# Fitting an antibody Fv to a bacterial GAF domain-containing protein

The starting design is an antibody Fv that sits across helices, strands and loops of a GAF domain-containing protein from a Flavobacteriales bacterium. Every structure and binding effect described here is computed, not measured.

Target: MNLASPPLRDLAERLLAEERAPGEGASDPPVARVCGKLGALLSKLAGAAGYRSLLSRALALAQVEAPALKTLHVLPDGKLIGFYEATEGTHKEEFARSEVALVAQLLGLLNTFIGEPLTLQLVKEAWPEIVLDPSSDSPKT

Starting design: VH: EVQLVESGGGLVKPGGSLRLSCAASGYTFIRHIMHWVRQAPGKGLEWIGYILTGSGITHYNEKFKTRFTISVDKAKNSAYLQMNSLRAEDTAVYYCTRQSKKGNGLDYWGQGTLVTVSS VL: DIQMTQSPSSLSASVGDRVTITCRASEDILKQLAWYQQKPGKVPKLLIYDASKLQTGVPSRFSGTGSGTDYTLTISSLQPEDVATYFCQQSFEDPWTFGQGTKLEIK

The two are predicted to dock like this:
């Protein structure tokens, strides 16, 4: 099963871009921060266990296309771990695609769980400056 | 050739401690998560926990969390299981086993080391 | 914790028989399931990962299928060297858990 449609991959890329740190040695990769922000909001709706369950499902779905994610684990508190092991021997571009796959699957599960309107509302709450449809809504631009 | 070799098992009295070692060879140690699994005589397999060999992060089965500690020495390509406050029920063969990068299966196992906890 | 229940606990079969062993998870594990073989006096050996993918070096008479909570290991034509205990194991959620094992004997 693949919930990561092309529009969701585009949104995932933008969310990941919002979380890229300027410093090189940041210990949390962008995917951890994106998931963490969504998780904080989702825990209010579904509890910490509910978020953990959604994230675990997103990870399992993303691993089908992104083998680098196989070393990642979701802890009981919803934290992702295993990034150092995932990046060893993995080209940066491949890992970046893996990050997109994970975030896109999580967004797809959210669409299934709470519907697209609320999903996009949570995204906008977490990233107020995000442009949700820059290329497809431009009949007025 | 991938090899995992456990050592450090033996006879210990209740309340005692043992440190098990797992020497790994034939692969890039820090790319693979290492697990510890035990098997009591004539019984099934019981997962103890894992260590992320690159970062040092550990996670444990709650049953063992307060008494067992997993660690690594990256320079020696080795993982360790420190077992404290041992009980008779801890009598088992202890395995280190490597997590595959292709899937979440445990693709290589050591020969095991026997720990016997007896008065 | 996700409980893994195997069936049957033991079985006897003849050489050449088709053998099936089932494993049920207490919740959906999204095919994050492995099968292991442990021959008498030996260490466990990975047979199948991701529910259906055959580990390198494992004979093609072994196969796995399943999804959701229900998974099956099949030996298409039992051989004498397949005498072993078989374990399933989920890796979807920590703690990783094993089934109780299925002991397979010849005859």

Numbering is sequential along each chain. Binder residues are marked VH or VL; all others belong to the target.

In the middle of the interface, VH Tyr50, VH Gln99 and VL Trp96 surround His73. On one side, CDR-H2 hydrogen-bonds to Glu85. On the other, VL Leu30 and VL Phe92 rest against the helix bearing Arg57 and Ala60, and VL Asp50 forms a salt bridge with Lys70. Each step modifies the best design so far, called the parent.

## 1. VH G54K+S55T

In CDR-H2, VH Gly54 and VH Ser55 both hydrogen-bond to Glu85. What happens when they become lysine and threonine?

Prediction: Predicted binding is greatly improved, and both substitutions are carried forward. VH Lys54 lies against Tyr84, while VH Thr55 has no lasting contact. Nearby packing rearranges: VH Ile33 moves from Thr71 to Glu85, and VH Arg31 gains a salt bridge with Glu88. These contacts may outweigh the lost hydrogen bonds, though neither substitution can be credited alone.

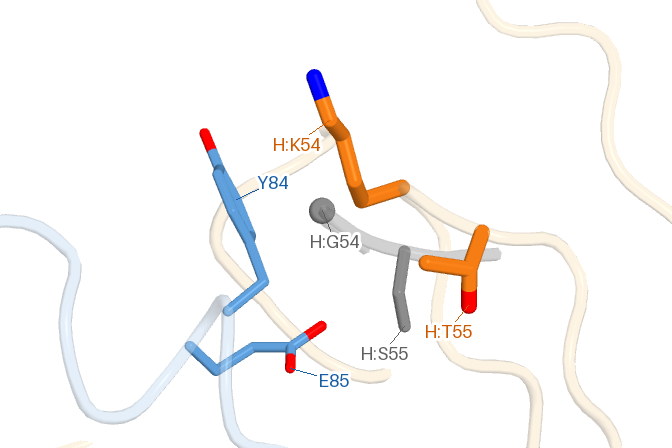
VH G54K+S55T beside Tyr84 and Glu85, with old side chains gray, new ones orange and target residues blue. In every panel, a dashed line is a polar contact in that particular model; the description keeps to bonds found in a majority of the models.

## 2. VL D94G

VL Asp94 in CDR-L3 only grazes Arg52, His73 and Val74. What does removing its side chain do?

Prediction: The variant is far inferior by the score, so the parent stays. Glycine makes no stable contact, and VH Tyr50 loses its hydrogen bond to His73. Aspartate may help organize this region, whereas glycine could loosen the loop.

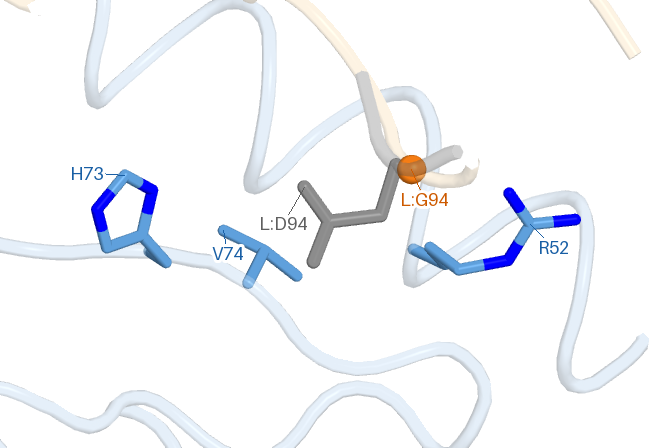
VL D94G with target Arg52, His73 and Val74.

## 3. VL F92Y

VL Phe92 in CDR-L3 covers Ser56, Arg57 and Ala60. How does adding a hydroxyl affect it?

Prediction: This is a large predicted loss, and phenylalanine is retained. The binder shifts its pose, leaving tyrosine without a consistent partner. The helix face probably suits a nonpolar ring, since burying a hydroxyl without a hydrogen bond is costly.

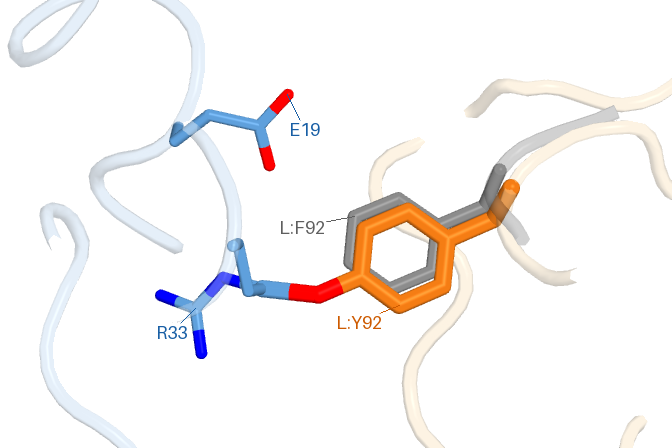
VL F92Y with target Glu19 and Arg33, the parent overlaid on the variant's pose.

## 4. VH G105S

VH Gly105 in CDR-H3 has no regular contact with the target. What follows from a serine here?

Prediction: The substitution is expected to help, and it joins the parent. Serine does not engage the target either, so contacts do not explain the result. Being less flexible than glycine, it might steady the loop.

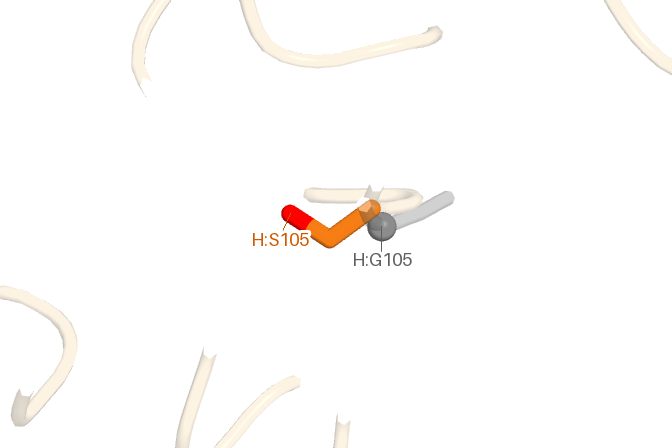
VH G105S, with no target residue near enough to draw.

## 5. VH I33Y

VH Ile33 in CDR-H1 rests on Glu85. How does a larger, aromatic tyrosine fare?

Prediction: Predicted binding is sharply reduced, and isoleucine stays. Tyrosine touches His73 and hydrogen-bonds to Glu85 and the Thr71 backbone. However, VH Ile30 leaves Tyr84, VH Tyr50 leaves Ile81, and VH Lys101 loses its bond to the Glu85 backbone. The site seems shaped for isoleucine, with the ring making contacts at its neighbors' expense.

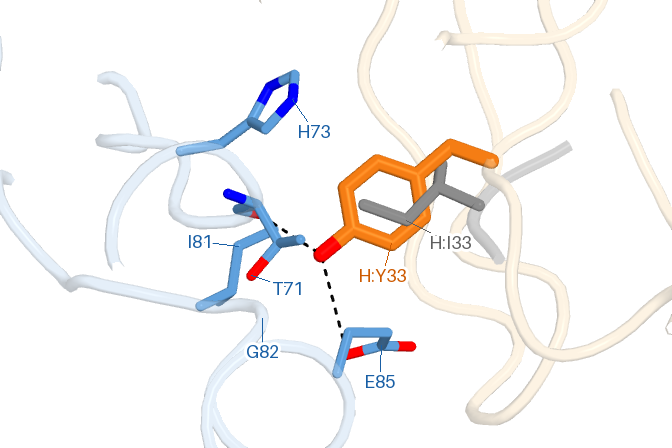
VH I33Y among target Thr71, His73, Ile81, Gly82 and Glu85.

## 6. VH L52V

VH Leu52 in CDR-H2 sits against Ile81. What if it is shortened to valine?

Prediction: The change is expected to hurt considerably and is dropped. Valine still reaches Ile81, while VH Ile57 gains packing with Ile81 and VH Gln99 with His73. These contacts do not account for the loss; perhaps valine's branching near the backbone fits the loop poorly.

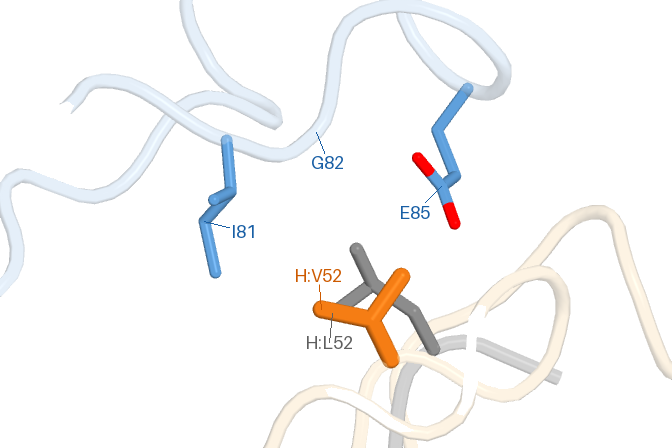
VH L52V near target Ile81, Gly82 and Glu85.

## 7. VH K102V

VH Lys102 in CDR-H3 brushes Lys70. Does an uncharged valine make a difference?

Prediction: Predicted binding is essentially unchanged, and the parent is kept. Valine touches Lys70 just as lightly, suggesting that neither side chain contributes much.

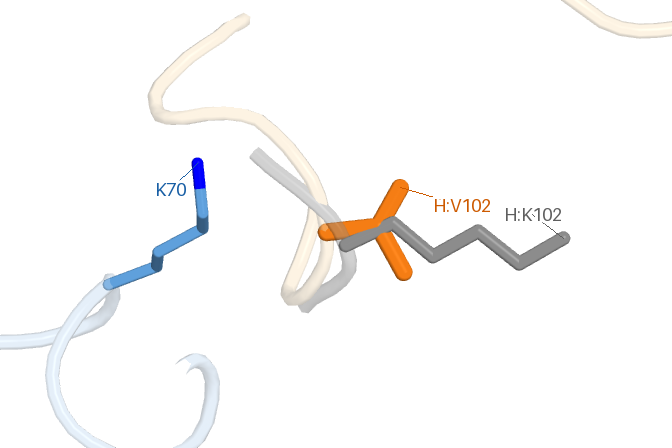
VH K102V next to target Lys70.

## 8. VH G103R + VL W96R

VH Gly103 in CDR-H3 skims Lys70, and VL Trp96 in CDR-L3 presses on His73. What happens with arginine at both positions?

Prediction: The pair is far inferior by the score and is set aside. VH Arg103 hardly reaches Lys70, and VL Arg96 only brushes His73. VH Lys102 gains a salt bridge with target Glu94, but the losses include the hydrogen bond from VH Gln99 to His73. Removing the aromatic support for His73 is a plausible cause, although the two effects cannot be separated.

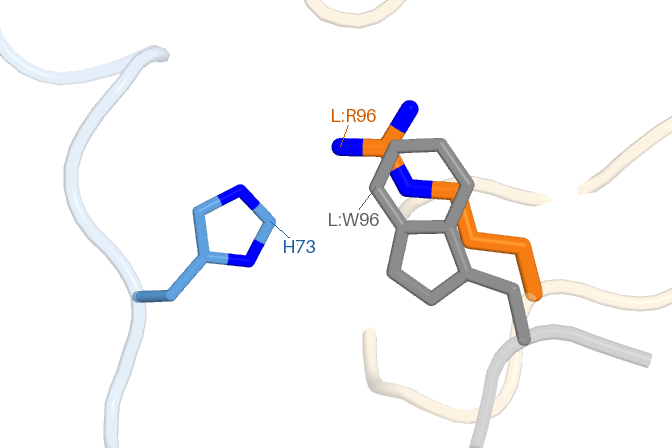
VL W96R beside target His73.

## 9. VL E93T

VL Glu93 in CDR-L3 lies along Arg52 and forms a salt bridge with it. How does neutral threonine compare?

Prediction: There is no clear predicted gain or loss, so glutamate remains. Threonine keeps only a faint contact with Arg52. The salt bridge may be worth little, as is common when water competes for both charges.

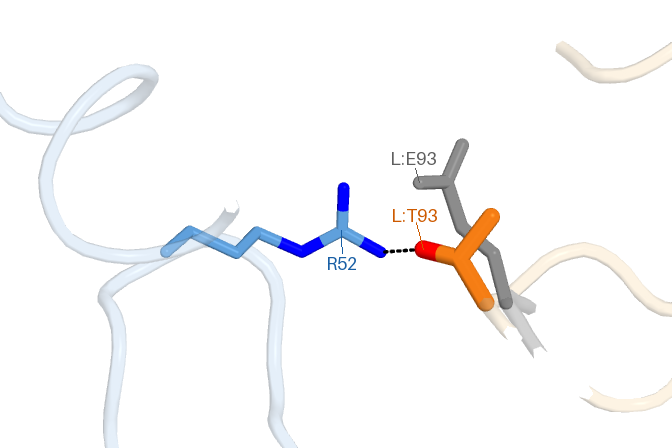
VL E93T with target Arg52.

## 10. VH I33V

VH Ile33 in CDR-H1 still leans on Glu85. What does trimming it to valine do?

Prediction: A large predicted loss leaves the parent in place. No reliable pose emerges, so the new contacts are unknown. Together with step 5, this suggests a close fit that tolerates neither the larger residue nor the smaller one.

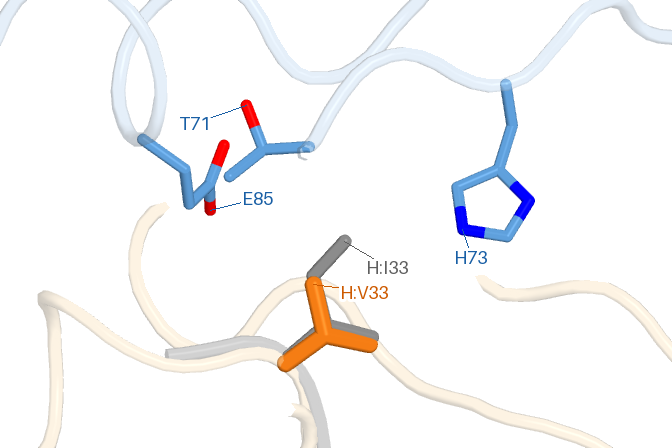
VH I33V overlaid on the parent's pose, with target Thr71, His73 and Glu85.

## 11. VL L30K

VL Leu30 in CDR-L1 nestles against Arg57 and Ala60. What is the effect of lysine?

Prediction: Predicted binding is much reduced, and leucine is kept. The variant cannot be placed on the target with confidence. A positive charge may be unwelcome beside Arg57 and the nonpolar Ala60, where leucine's shape appears to fit.

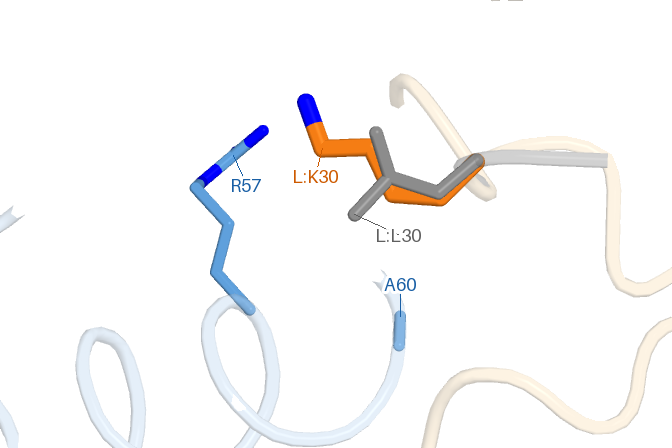
VL L30K overlaid on the parent's pose, with target Arg57 and Ala60.

## 12. VL L30Y

What if the same VL Leu30, against Arg57 and Ala60, becomes tyrosine?

Prediction: Tyrosine is expected to hurt greatly and is not adopted. The pose is again uncertain. Since an uncharged residue also does poorly, repulsion cannot explain both results; the patch probably prefers a compact, nonpolar side chain.

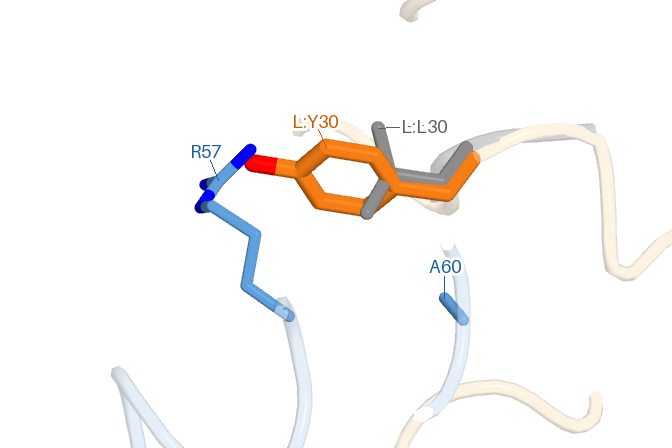
VL L30Y superimposed on the parent's pose, beside target Arg57 and Ala60.

## 13. VL D94Y

In the current parent, VL Asp94 of CDR-L3 hydrogen-bonds to His73. How does tyrosine do in its place?

Prediction: It is far inferior by the score, and aspartate stays. The modelled pose is too doubtful to interpret. With glycine also disfavored, a short, acidic side chain may be what supports the arrangement around His73.

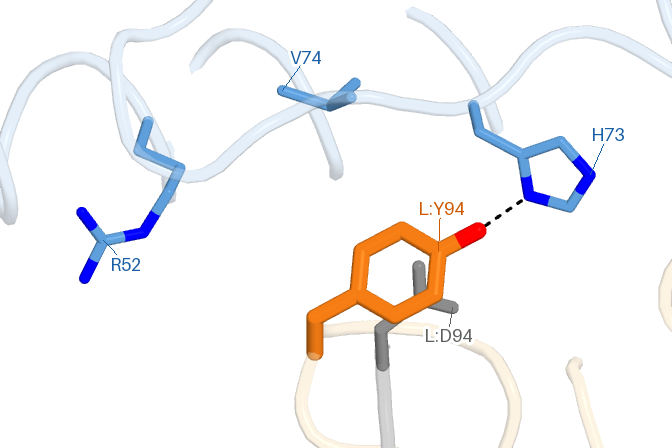
VL D94Y with target Arg52, His73 and Val74.

## 14. VH N104R

VH Asn104 in CDR-H3 lightly touches Gln63 and Lys70. What comes of a longer, positively charged arginine?

Prediction: Predicted binding is improved, and the substitution is kept. Arginine lies along Lys70 and hydrogen-bonds to the backbones of Lys70 and Leu72. Its reach to those carbonyl oxygens likely outweighs any repulsion from the lysine's charge.

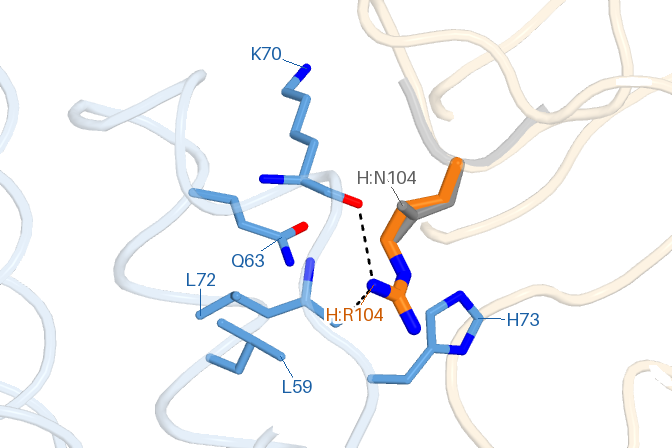
VH N104R among target Leu59, Gln63, Lys70, Leu72 and His73.

## Which design comes out best?

The best design carries VH G54K+S55T+N104R+G105S with VL unchanged. It is far superior to the start by the score, and its interface is predicted with confidence.

Final design: VH: EVQLVESGGGLVKPGGSLRLSCAASGYTFIRHIMHWVRQAPGKGLEWIGYILTKTGITHYNEKFKTRFTISVDKAKNSAYLQMNSLRAEDTAVYYCTRQSKKGRSLDYWGQGTLVTVSS VL: DIQMTQSPSSLSASVGDRVTITCRASEDILKQLAWYQQKPGKVPKLLIYDASKLQTGVPSRFSGTGSGTDYTLTISSLQPEDVATYFCQQSFEDPWTFGQGTKLEIK

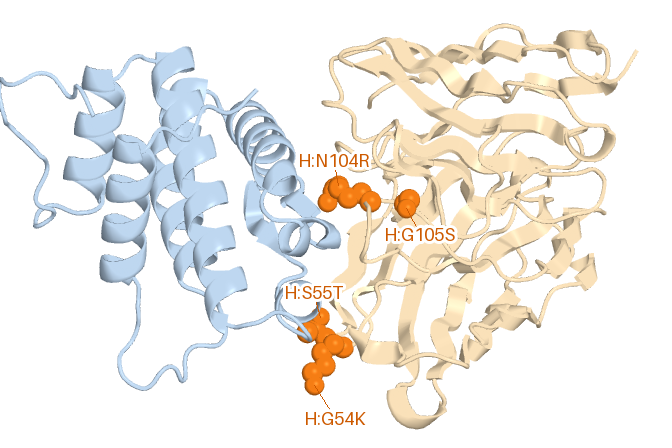
The final complex, with the target pale blue, the binder pale orange and side chains that differ from the start as orange spheres.

## What does this target want from a binder?

The predictions favor aromatic and hydrogen-bonding partners around His73: VH Tyr50, VH Gln99, VL Asp94 and VL Trp96. On the helix at Arg57 and Ala60, they favor the nonpolar VL Leu30 and VL Phe92. Near Glu85 and Ile81, the exact aliphatic shapes of VH Ile33 and VH Leu52 appear to matter.

The predicted gains lie in the VH loops: VH Lys54 together with VH Thr55 near Tyr84, a long hydrogen-bond donor at VH 104 that reaches the target backbone, and serine in place of glycine at VH 105. VH 102 and VL 93 each tolerate the neutral residue tried.

The predictions argue against adding charge or hydroxyls on the Ala60 patch, resizing VH Ile33, shortening VH Leu52 or replacing the partners of His73. Even a conservative substitution can bring a large predicted loss, and new contacts need not repay those they displace.